# Nanobody substitutions against a Kouleothrix antibiotic biosynthesis monooxygenase

Target sequence: MIALTVSIEVLPEHIDAFIAATLANAHGARSEPGNLRFDVLRAEDNPQHFTLYEVYASAEALAAHRETPHYQRWLADVTPWMARPRTRVISQLLFFGDAAIH

Starting nanobody binder, numbered sequentially: QVQLVESGGGLVQAGGSLRLSCAASGFTDRILAYHWYRQAPGKEREWVAAIDTAGGSAHYADSVKGRFTISRDNAKNTVYLQMNSLKPEDTAVYYCNVRTEDPEGNQSQYWGQGTQVTVSA

The predicted pose of the binder on its target:
Amino acid sequence: MIALTVSIEVLPEHIDAFIAATLANAHGARSEPGNLRFDVLRAEDNPQHFTLYEVYASAEALAAHRETPHYQRWLADVTPWMARPRTRVISQLLFFGDAAIH
Amino acid sequence: QVQLVESGGGLVQAGGSLRLSCAASGFTDRILAYHWYRQAPGKEREWVAAIDTAGGSAHYADSVKGRFTISRDNAKNTVYLQMNSLKPEDTAVYYCNVRTEDPEGNQSQYWGQGTQVTVSA
């Protein structure tokens, strides 16, 4: 299992559109057989800052996610709304606090 | 070698028009979007407009809506900014910005050298 943490800064004019597009991608991702978690977080002290926390069964599952129509639509829609390129950290999953939910 | 070549800046009277171009070459990663930013003397750089390379959806800062139009030609990897009804407050260095993604999903950005736009009363 691998975890992906994504940090995104959104241009102020596009926050509502970003939320809508990102929630649509989250629902699509949760239908993928290789996705185990997809959380969308908005920072309380900086409402332009978002974190996506994602868990995939494998590197191949993450690669498959990037091939989906819902991911490609999200990428095209939201990239113009980002103040800068998103950052990504791929992590080894040392503890999965929700592994009992299938 | 990645290159961004900006052109079309200059001196223009208030109410006039300019068209900026930015030609992108040498990119091996997929270009996802083009942005225009500007920076006036003594001010922070501000976002002006953006366009994606898929559907061509265009987006604008409130200060330029209705006056500026962003467009792109995917075949030429070129982005344009048509600036109409120019005001002295539009005086700035205008920067082209290109957003890319590699096959692993990592994003990068690239900046042009800037082109000066000066709007006189």

All structures and binding effects described here are computed, not measured.

## p.Gln109Glu

Binder Gln109, in CDR3, rests against target Pro85. With glutamate there, predicted affinity rises. The proline contact persists, so the benefit may come from placing negative charge near target Arg84, although no salt bridge appears. The substitution is kept.

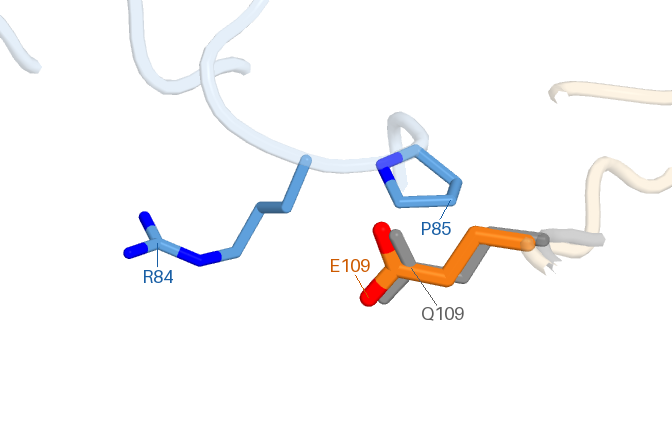
Binder p.Gln109Glu beside target Arg84 and Pro85, with the old side chain gray, the new one orange and target residues blue. In every panel, a dashed line is a polar contact in that particular model; the text follows the consensus of the predictions, so the two can differ.

## p.Arg99Lys

In CDR3, Arg99 lies against target Thr79, Arg84 and Pro85 and hydrogen-bonds to the backbone of Met82 and Ala83. Lysine makes predicted affinity fall sharply, leaving no reliable binding mode. Its more concentrated charge may be harder to bury here. Arg99 stays.

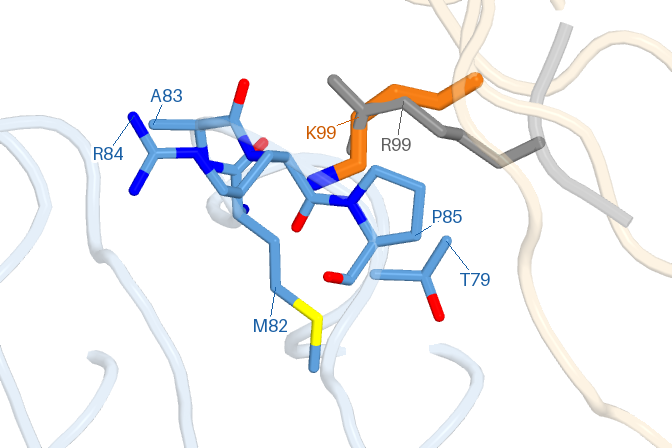
Binder p.Arg99Lys with target Thr79 and Met82 through Pro85.

## p.Leu32Trp/p.Glu109Met

Leu32 in CDR1 contacts target Leu75 and Thr79, while Glu109 touches target Pro85. Predicted affinity falls far below the best design so far, and the binder's placement becomes uncertain. Tryptophan may crowd the helix and methionine removes a charge, but their effects cannot be separated. Both are discarded.

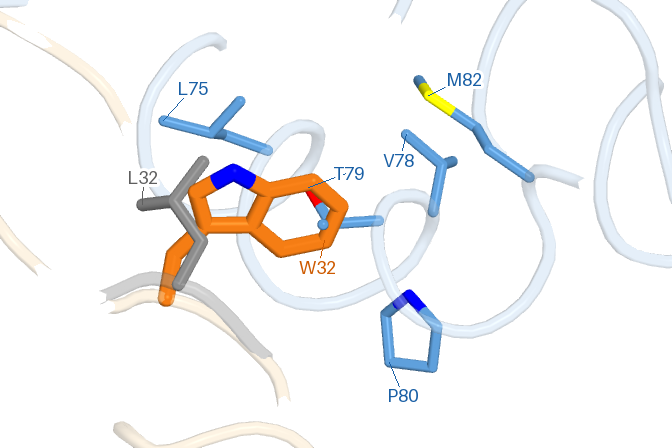
Binder p.Leu32Trp, overlaid on the earlier pose, with target Leu75, Val78, Thr79, Pro80 and Met82.

## p.Gly55Thr

Gly55 in CDR2 has no lasting contact with the target. Threonine brings a steep fall in predicted affinity and no dependable complex. Contacts do not explain this, though the loop may need a backbone shape that favors glycine. Gly55 remains.

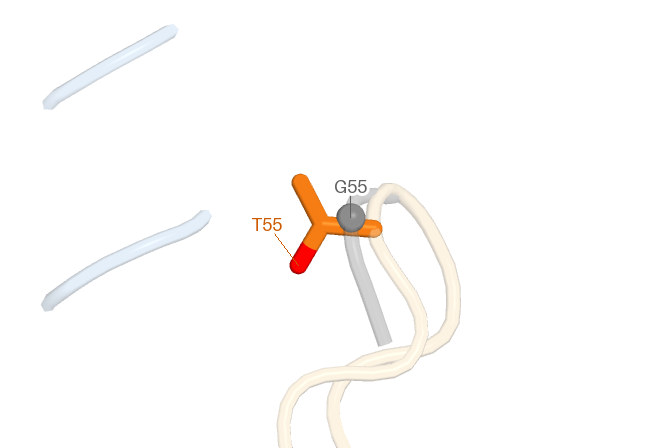
Binder p.Gly55Thr, with no target residue near enough to draw.

## p.His59Lys

CDR2's His59 sits against target His14, Pro80 and Trp81, hydrogen-bonding to the last. Predicted affinity falls with lysine. It still reaches His14 and Trp81 but loses Pro80 and the hydrogen bond, while binder Arg30, Arg99 and Glu101 also lose contacts. A flat polar ring probably fits better among these target rings, and histidine is retained.

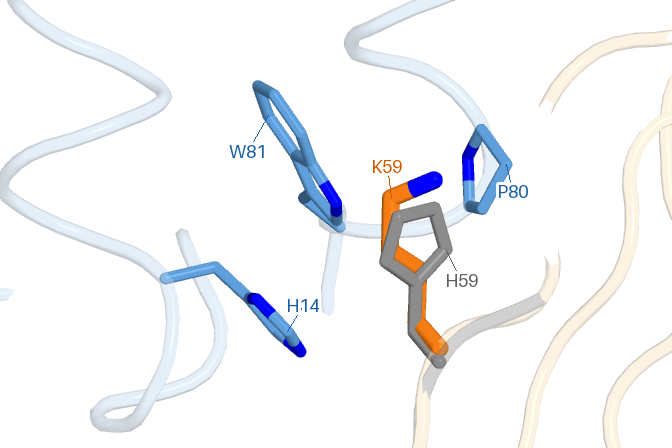
Binder p.His59Lys with target His14, Pro80 and Trp81.

## p.Leu32Pro/p.Ile51Val

Leu32 covers target Leu75 and Thr79, whereas Ile51 in CDR2 only grazes target Pro80. The pair causes a large fall in predicted affinity, with no trustworthy pose. Proline could distort CDR1, or valine could loosen the support for CDR2. Neither is adopted.

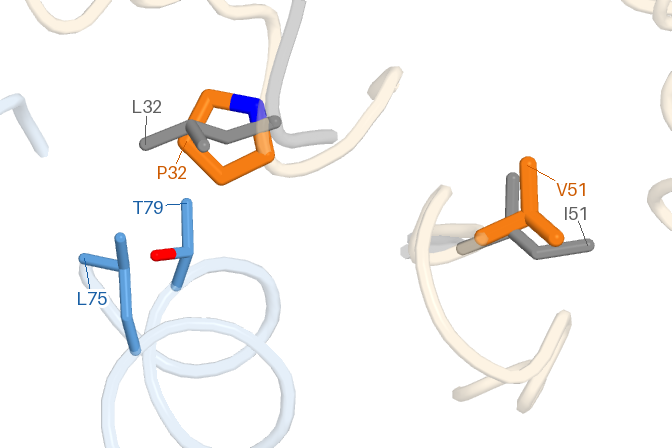
Binder p.Leu32Pro/p.Ile51Val, overlaid on the earlier pose, with target Leu75 and Thr79.

## p.Gly105Leu

The backbone of Gly105, in CDR3, hydrogen-bonds to target Arg86 and Arg88. Predicted affinity falls when leucine replaces it. The new side chain meets target Arg66, but both bonds disappear, as does that between binder Glu101 and target Tyr71. Glycine likely lets the loop approach closely, and it stays.

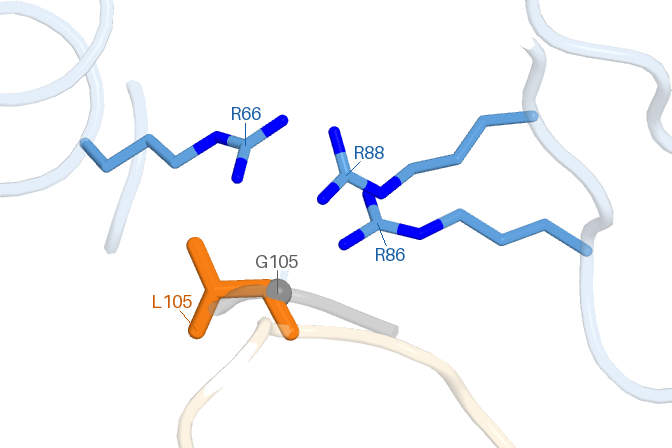
Binder p.Gly105Leu with target Arg66, Arg86 and Arg88.

## p.Ile51Leu/p.Asp102Glu

Ile51 skims target Pro80, and CDR3's Asp102 skims target Arg66. Together the substitutions make predicted affinity fall steeply. Neither new residue holds a target contact, and binder Ala33 loses target Thr79. Such small losses hardly explain the result, so loop shape may be involved. The pair is dropped.

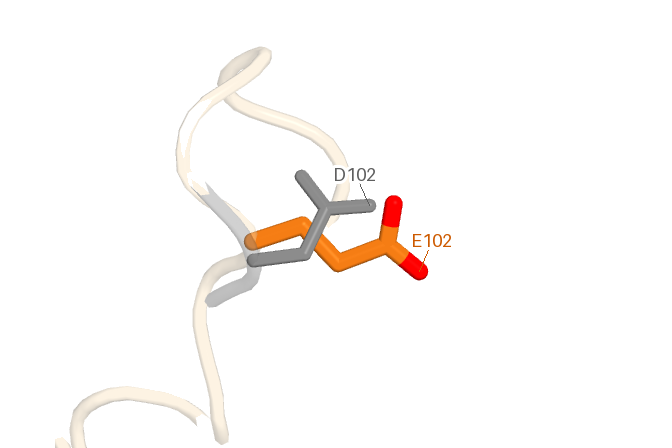
Binder p.Asp102Glu, with no target residue within drawing range.

## p.Glu101Asp/p.Asn106Asp

In CDR3, Glu101 forms salt bridges with target Arg66 and Arg86 and a hydrogen bond with Tyr71. Binder Asn106 hardly reaches target Arg88. In this variant, predicted affinity rises. Asp101 gives up those bonds and merely brushes target Leu75, while Asp106 forms a salt bridge with Arg88. That bridge is a plausible cause, but neither substitution is isolated. Both carry forward.

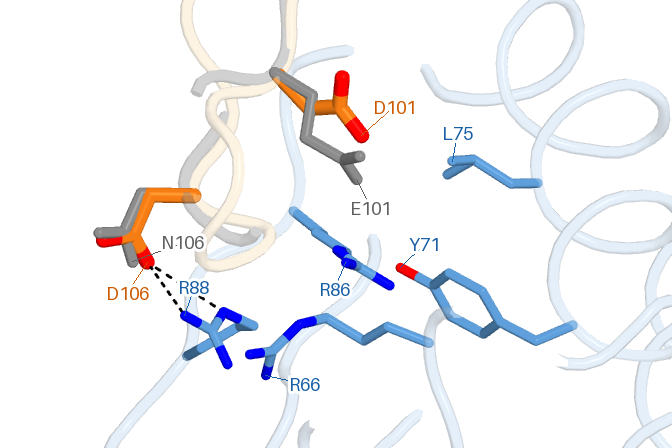
Binder p.Glu101Asp/p.Asn106Asp with target Arg66, Tyr71, Leu75, Arg86 and Arg88.

## p.Asp52Asn

Asp52 in CDR2 leans on target Pro80. Asparagine produces a rise in predicted affinity. It keeps that contact, adds one with target Ala76 and hydrogen-bonds to the Ala76 backbone. The amide can donate to a carbonyl as aspartate cannot, and may also ease repulsion from target Asp77. Asn52 joins the best design so far.

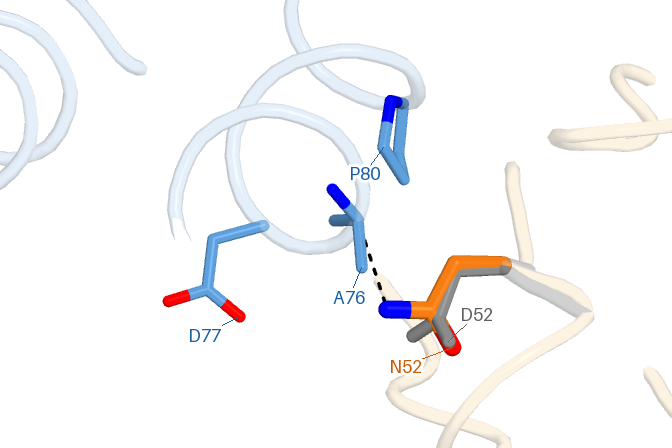
Binder p.Asp52Asn with target Ala76, Asp77 and Pro80.

## p.Ala50Phe/p.Arg99Phe

Ala50 in CDR2 touches target Pro80, and Arg99 spans target Thr79 and Met82 through Pro85. With two phenylalanines, predicted affinity falls heavily. Phe50 adds target His14 and Trp81, Phe99 keeps nonpolar contacts without the backbone bonds, and binder Gln107 gains a bond to target Thr79. However, binder Ala33, Trp47 and Asn52 each lose an interaction, suggesting that the added bulk displaces neighbors. Neither is kept.

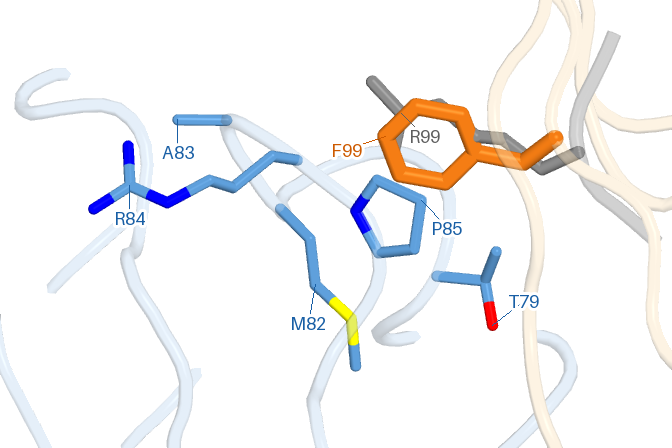
Binder p.Arg99Phe with target Thr79 and Met82 through Pro85.

## p.Leu32Tyr/p.Ala33Arg

These CDR1 neighbors share target Thr79, with Leu32 also touching target Leu75 and Ala33 touching target Pro80. A large fall in predicted affinity follows, and no convincing complex emerges. Either larger side chain may lack room against the helix. Both original residues remain.

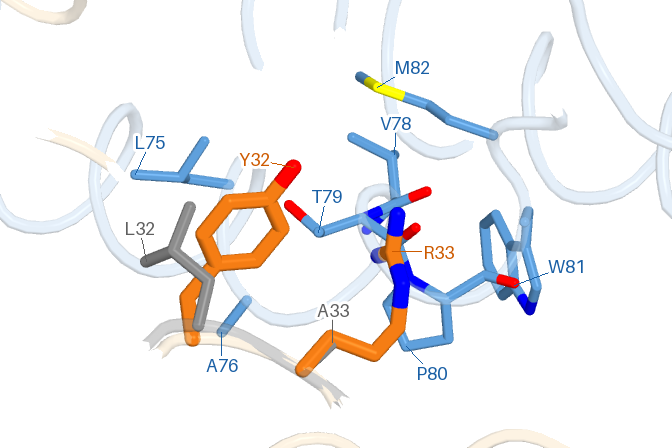
Binder p.Leu32Tyr/p.Ala33Arg, overlaid on the earlier pose, with target Leu75, Ala76 and Val78 through Met82.

## p.Leu32Lys/p.Glu104Val

Leu32 meets target Leu75 and Thr79. CDR3's Glu104 bonds through its backbone to target Arg66 and Arg88 and forms a salt bridge with Arg66. Here predicted affinity falls. Lys32 preserves leucine's contacts and Val104 the backbone bonds, but the bridge goes, along with binder Arg30's bond to target Gln72. Binder Asp101 gains contact with Leu75 and a bridge to target Arg86. A more positive binder may suit this arginine-rich site less well. The variant is set aside.

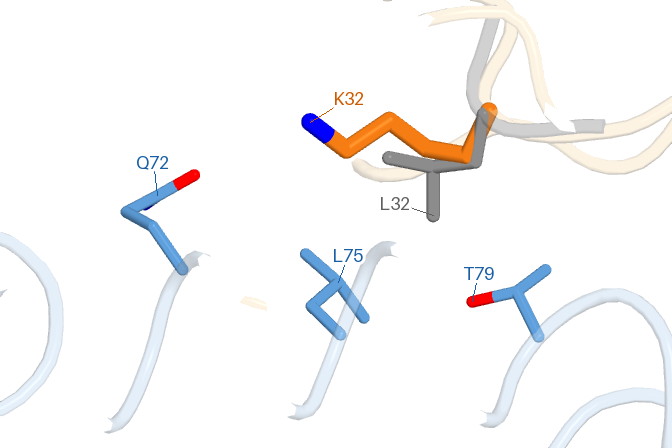
Binder p.Leu32Lys with target Gln72, Leu75 and Thr79.

## p.Asn52His/p.Asp106Gln

Asn52 touches target Ala76 and Pro80 and bonds to the Ala76 backbone, while Asp106 pairs with target Arg88. Predicted affinity falls markedly, and the binding mode is unresolved. Histidine may fit the helix poorly and glutamine cannot form a salt bridge, so either could be responsible. Neither carries forward.

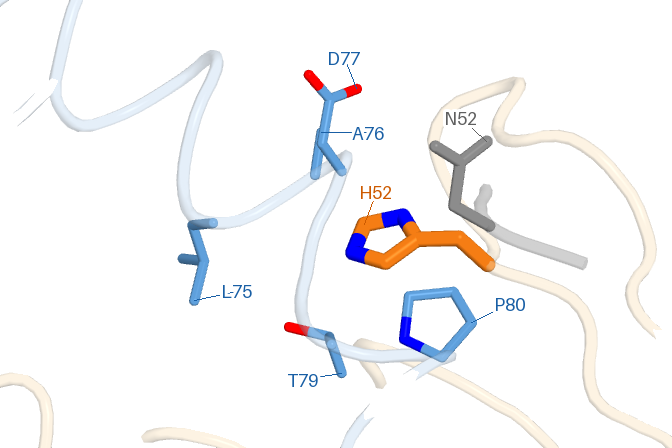
Binder p.Asn52His with target Leu75, Ala76, Asp77, Thr79 and Pro80.

## p.Ser108Arg

Ser108 in CDR3 makes only glancing contact with target Pro85. Arginine leaves predicted affinity about the same. Its contact is equally faint, suggesting that the side chain points toward solvent. Serine stays.

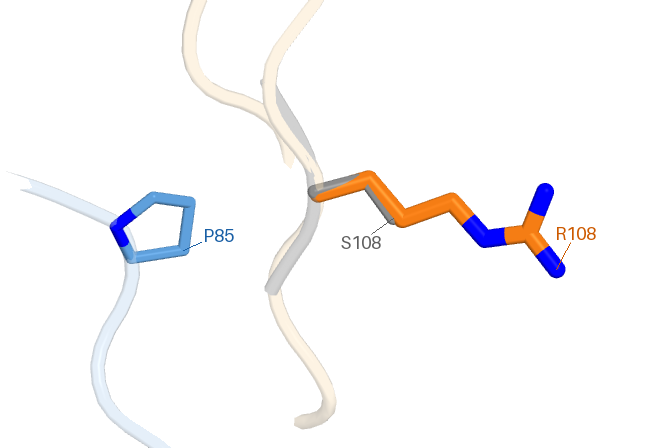
Binder p.Ser108Arg beside target Pro85.

## p.Asp106Glu

Asp106 forms a salt bridge with target Arg88. Predicted affinity is essentially unchanged with glutamate. The bridge survives, so charge seems to matter more than length here. The best design so far keeps aspartate.

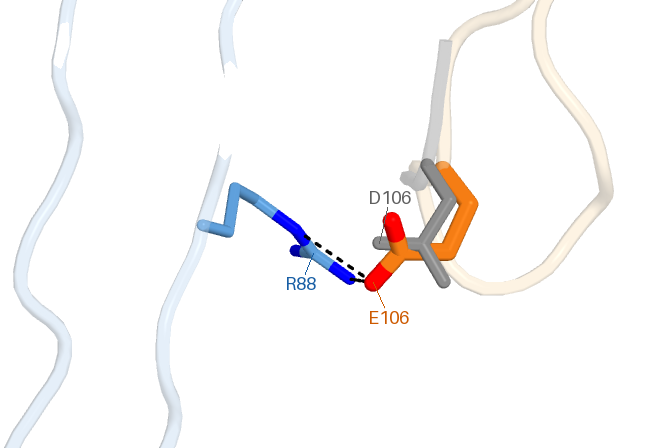
Binder p.Asp106Glu with target Arg88.

## p.Gln107Phe

Gln107 in CDR3 lies along target Pro85 and Arg86 and hydrogen-bonds to the Arg86 backbone. Phenylalanine makes predicted affinity fall drastically, without a credible pose. The ring cannot replace the amide's hydrogen bonding and may crowd the target loop. Glutamine is retained.

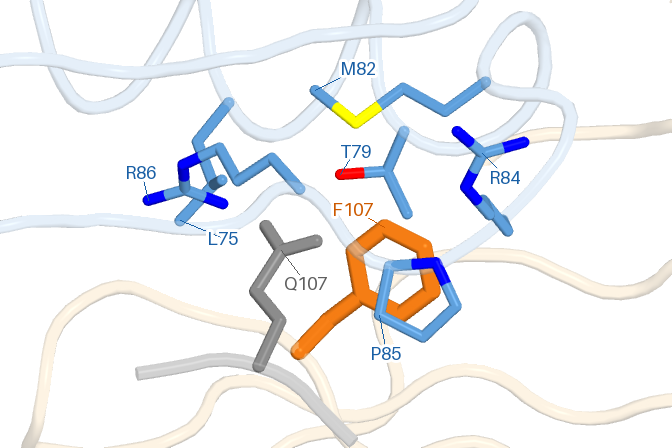
Binder p.Gln107Phe with target Leu75, Thr79, Met82, Arg84, Pro85 and Arg86.

## p.Arg99Met

Arg99 contacts target Thr79, Arg84 and Pro85 and bonds to the backbone of Met82 and Ala83. With methionine, predicted affinity holds roughly steady. Met99 nestles against Thr79, Met82 and Arg84 without those bonds. Given the lysine result, a flexible nonpolar chain may offset lost bonding where a concentrated charge cannot. Arg99 remains.

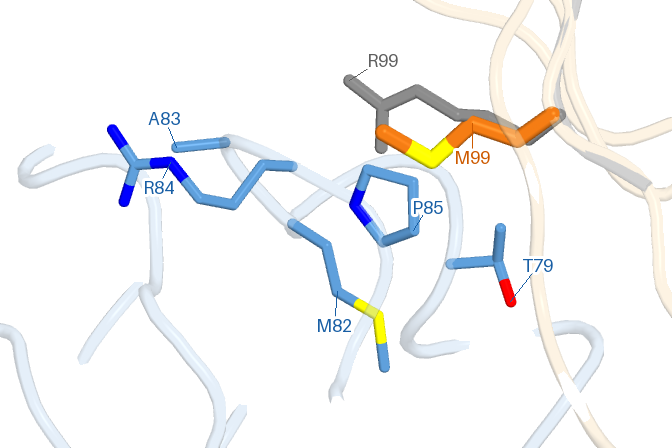
Binder p.Arg99Met with target Thr79 and Met82 through Pro85.

## The resulting design

The best design overall carries p.Asp52Asn/p.Glu101Asp/p.Asn106Asp/p.Gln109Glu. Its predicted affinity is far above that of the starting nanobody, and its interface is modelled with confidence.

Final sequence: QVQLVESGGGLVQAGGSLRLSCAASGFTDRILAYHWYRQAPGKEREWVAAINTAGGSAHYADSVKGRFTISRDNAKNTVYLQMNSLKPEDTAVYYCNVRTDDPEGDQSEYWGQGTQVTVSA

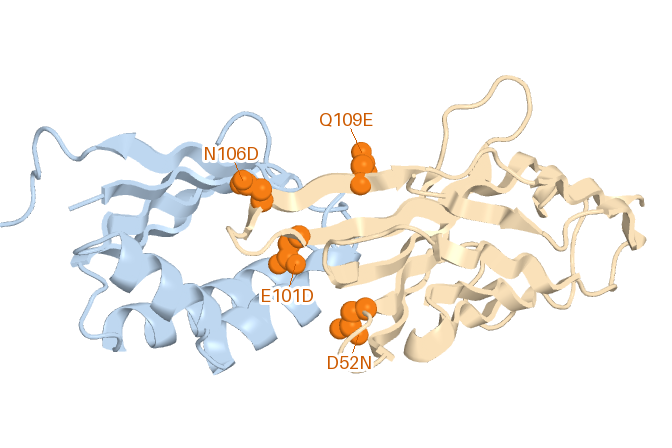
The final complex, with the target pale blue, the binder pale orange and substituted side chains as orange spheres.

## What the predictions favor

Against the target's helical surface from Leu75 to Trp81, the predictions favor a close fit: leucine at binder position 32, alanines at 33 and 50, a neutral amide at 52 and histidine at 59. Binder Arg30, His35 and Trp47 complete this side of the interface.

Along the target's Met82 to Arg86 loop, position 99 accepts arginine or methionine, and Gln107 supplies a hydrogen bond to the backbone. Target Arg66, Arg84, Arg86 and Arg88 appear to favor an acidic CDR3, with Glu104, either acid at 106 and Glu109. Position 108 tolerates even arginine.

The predictions argue against Lys59, Lys99, Phe107 and replacing Gly55 or Gly105 with larger residues. Extra bulk at 32, 33 and 50, and even conservative substitutions at 51 and 102, also look risky, though that evidence comes only from paired substitutions.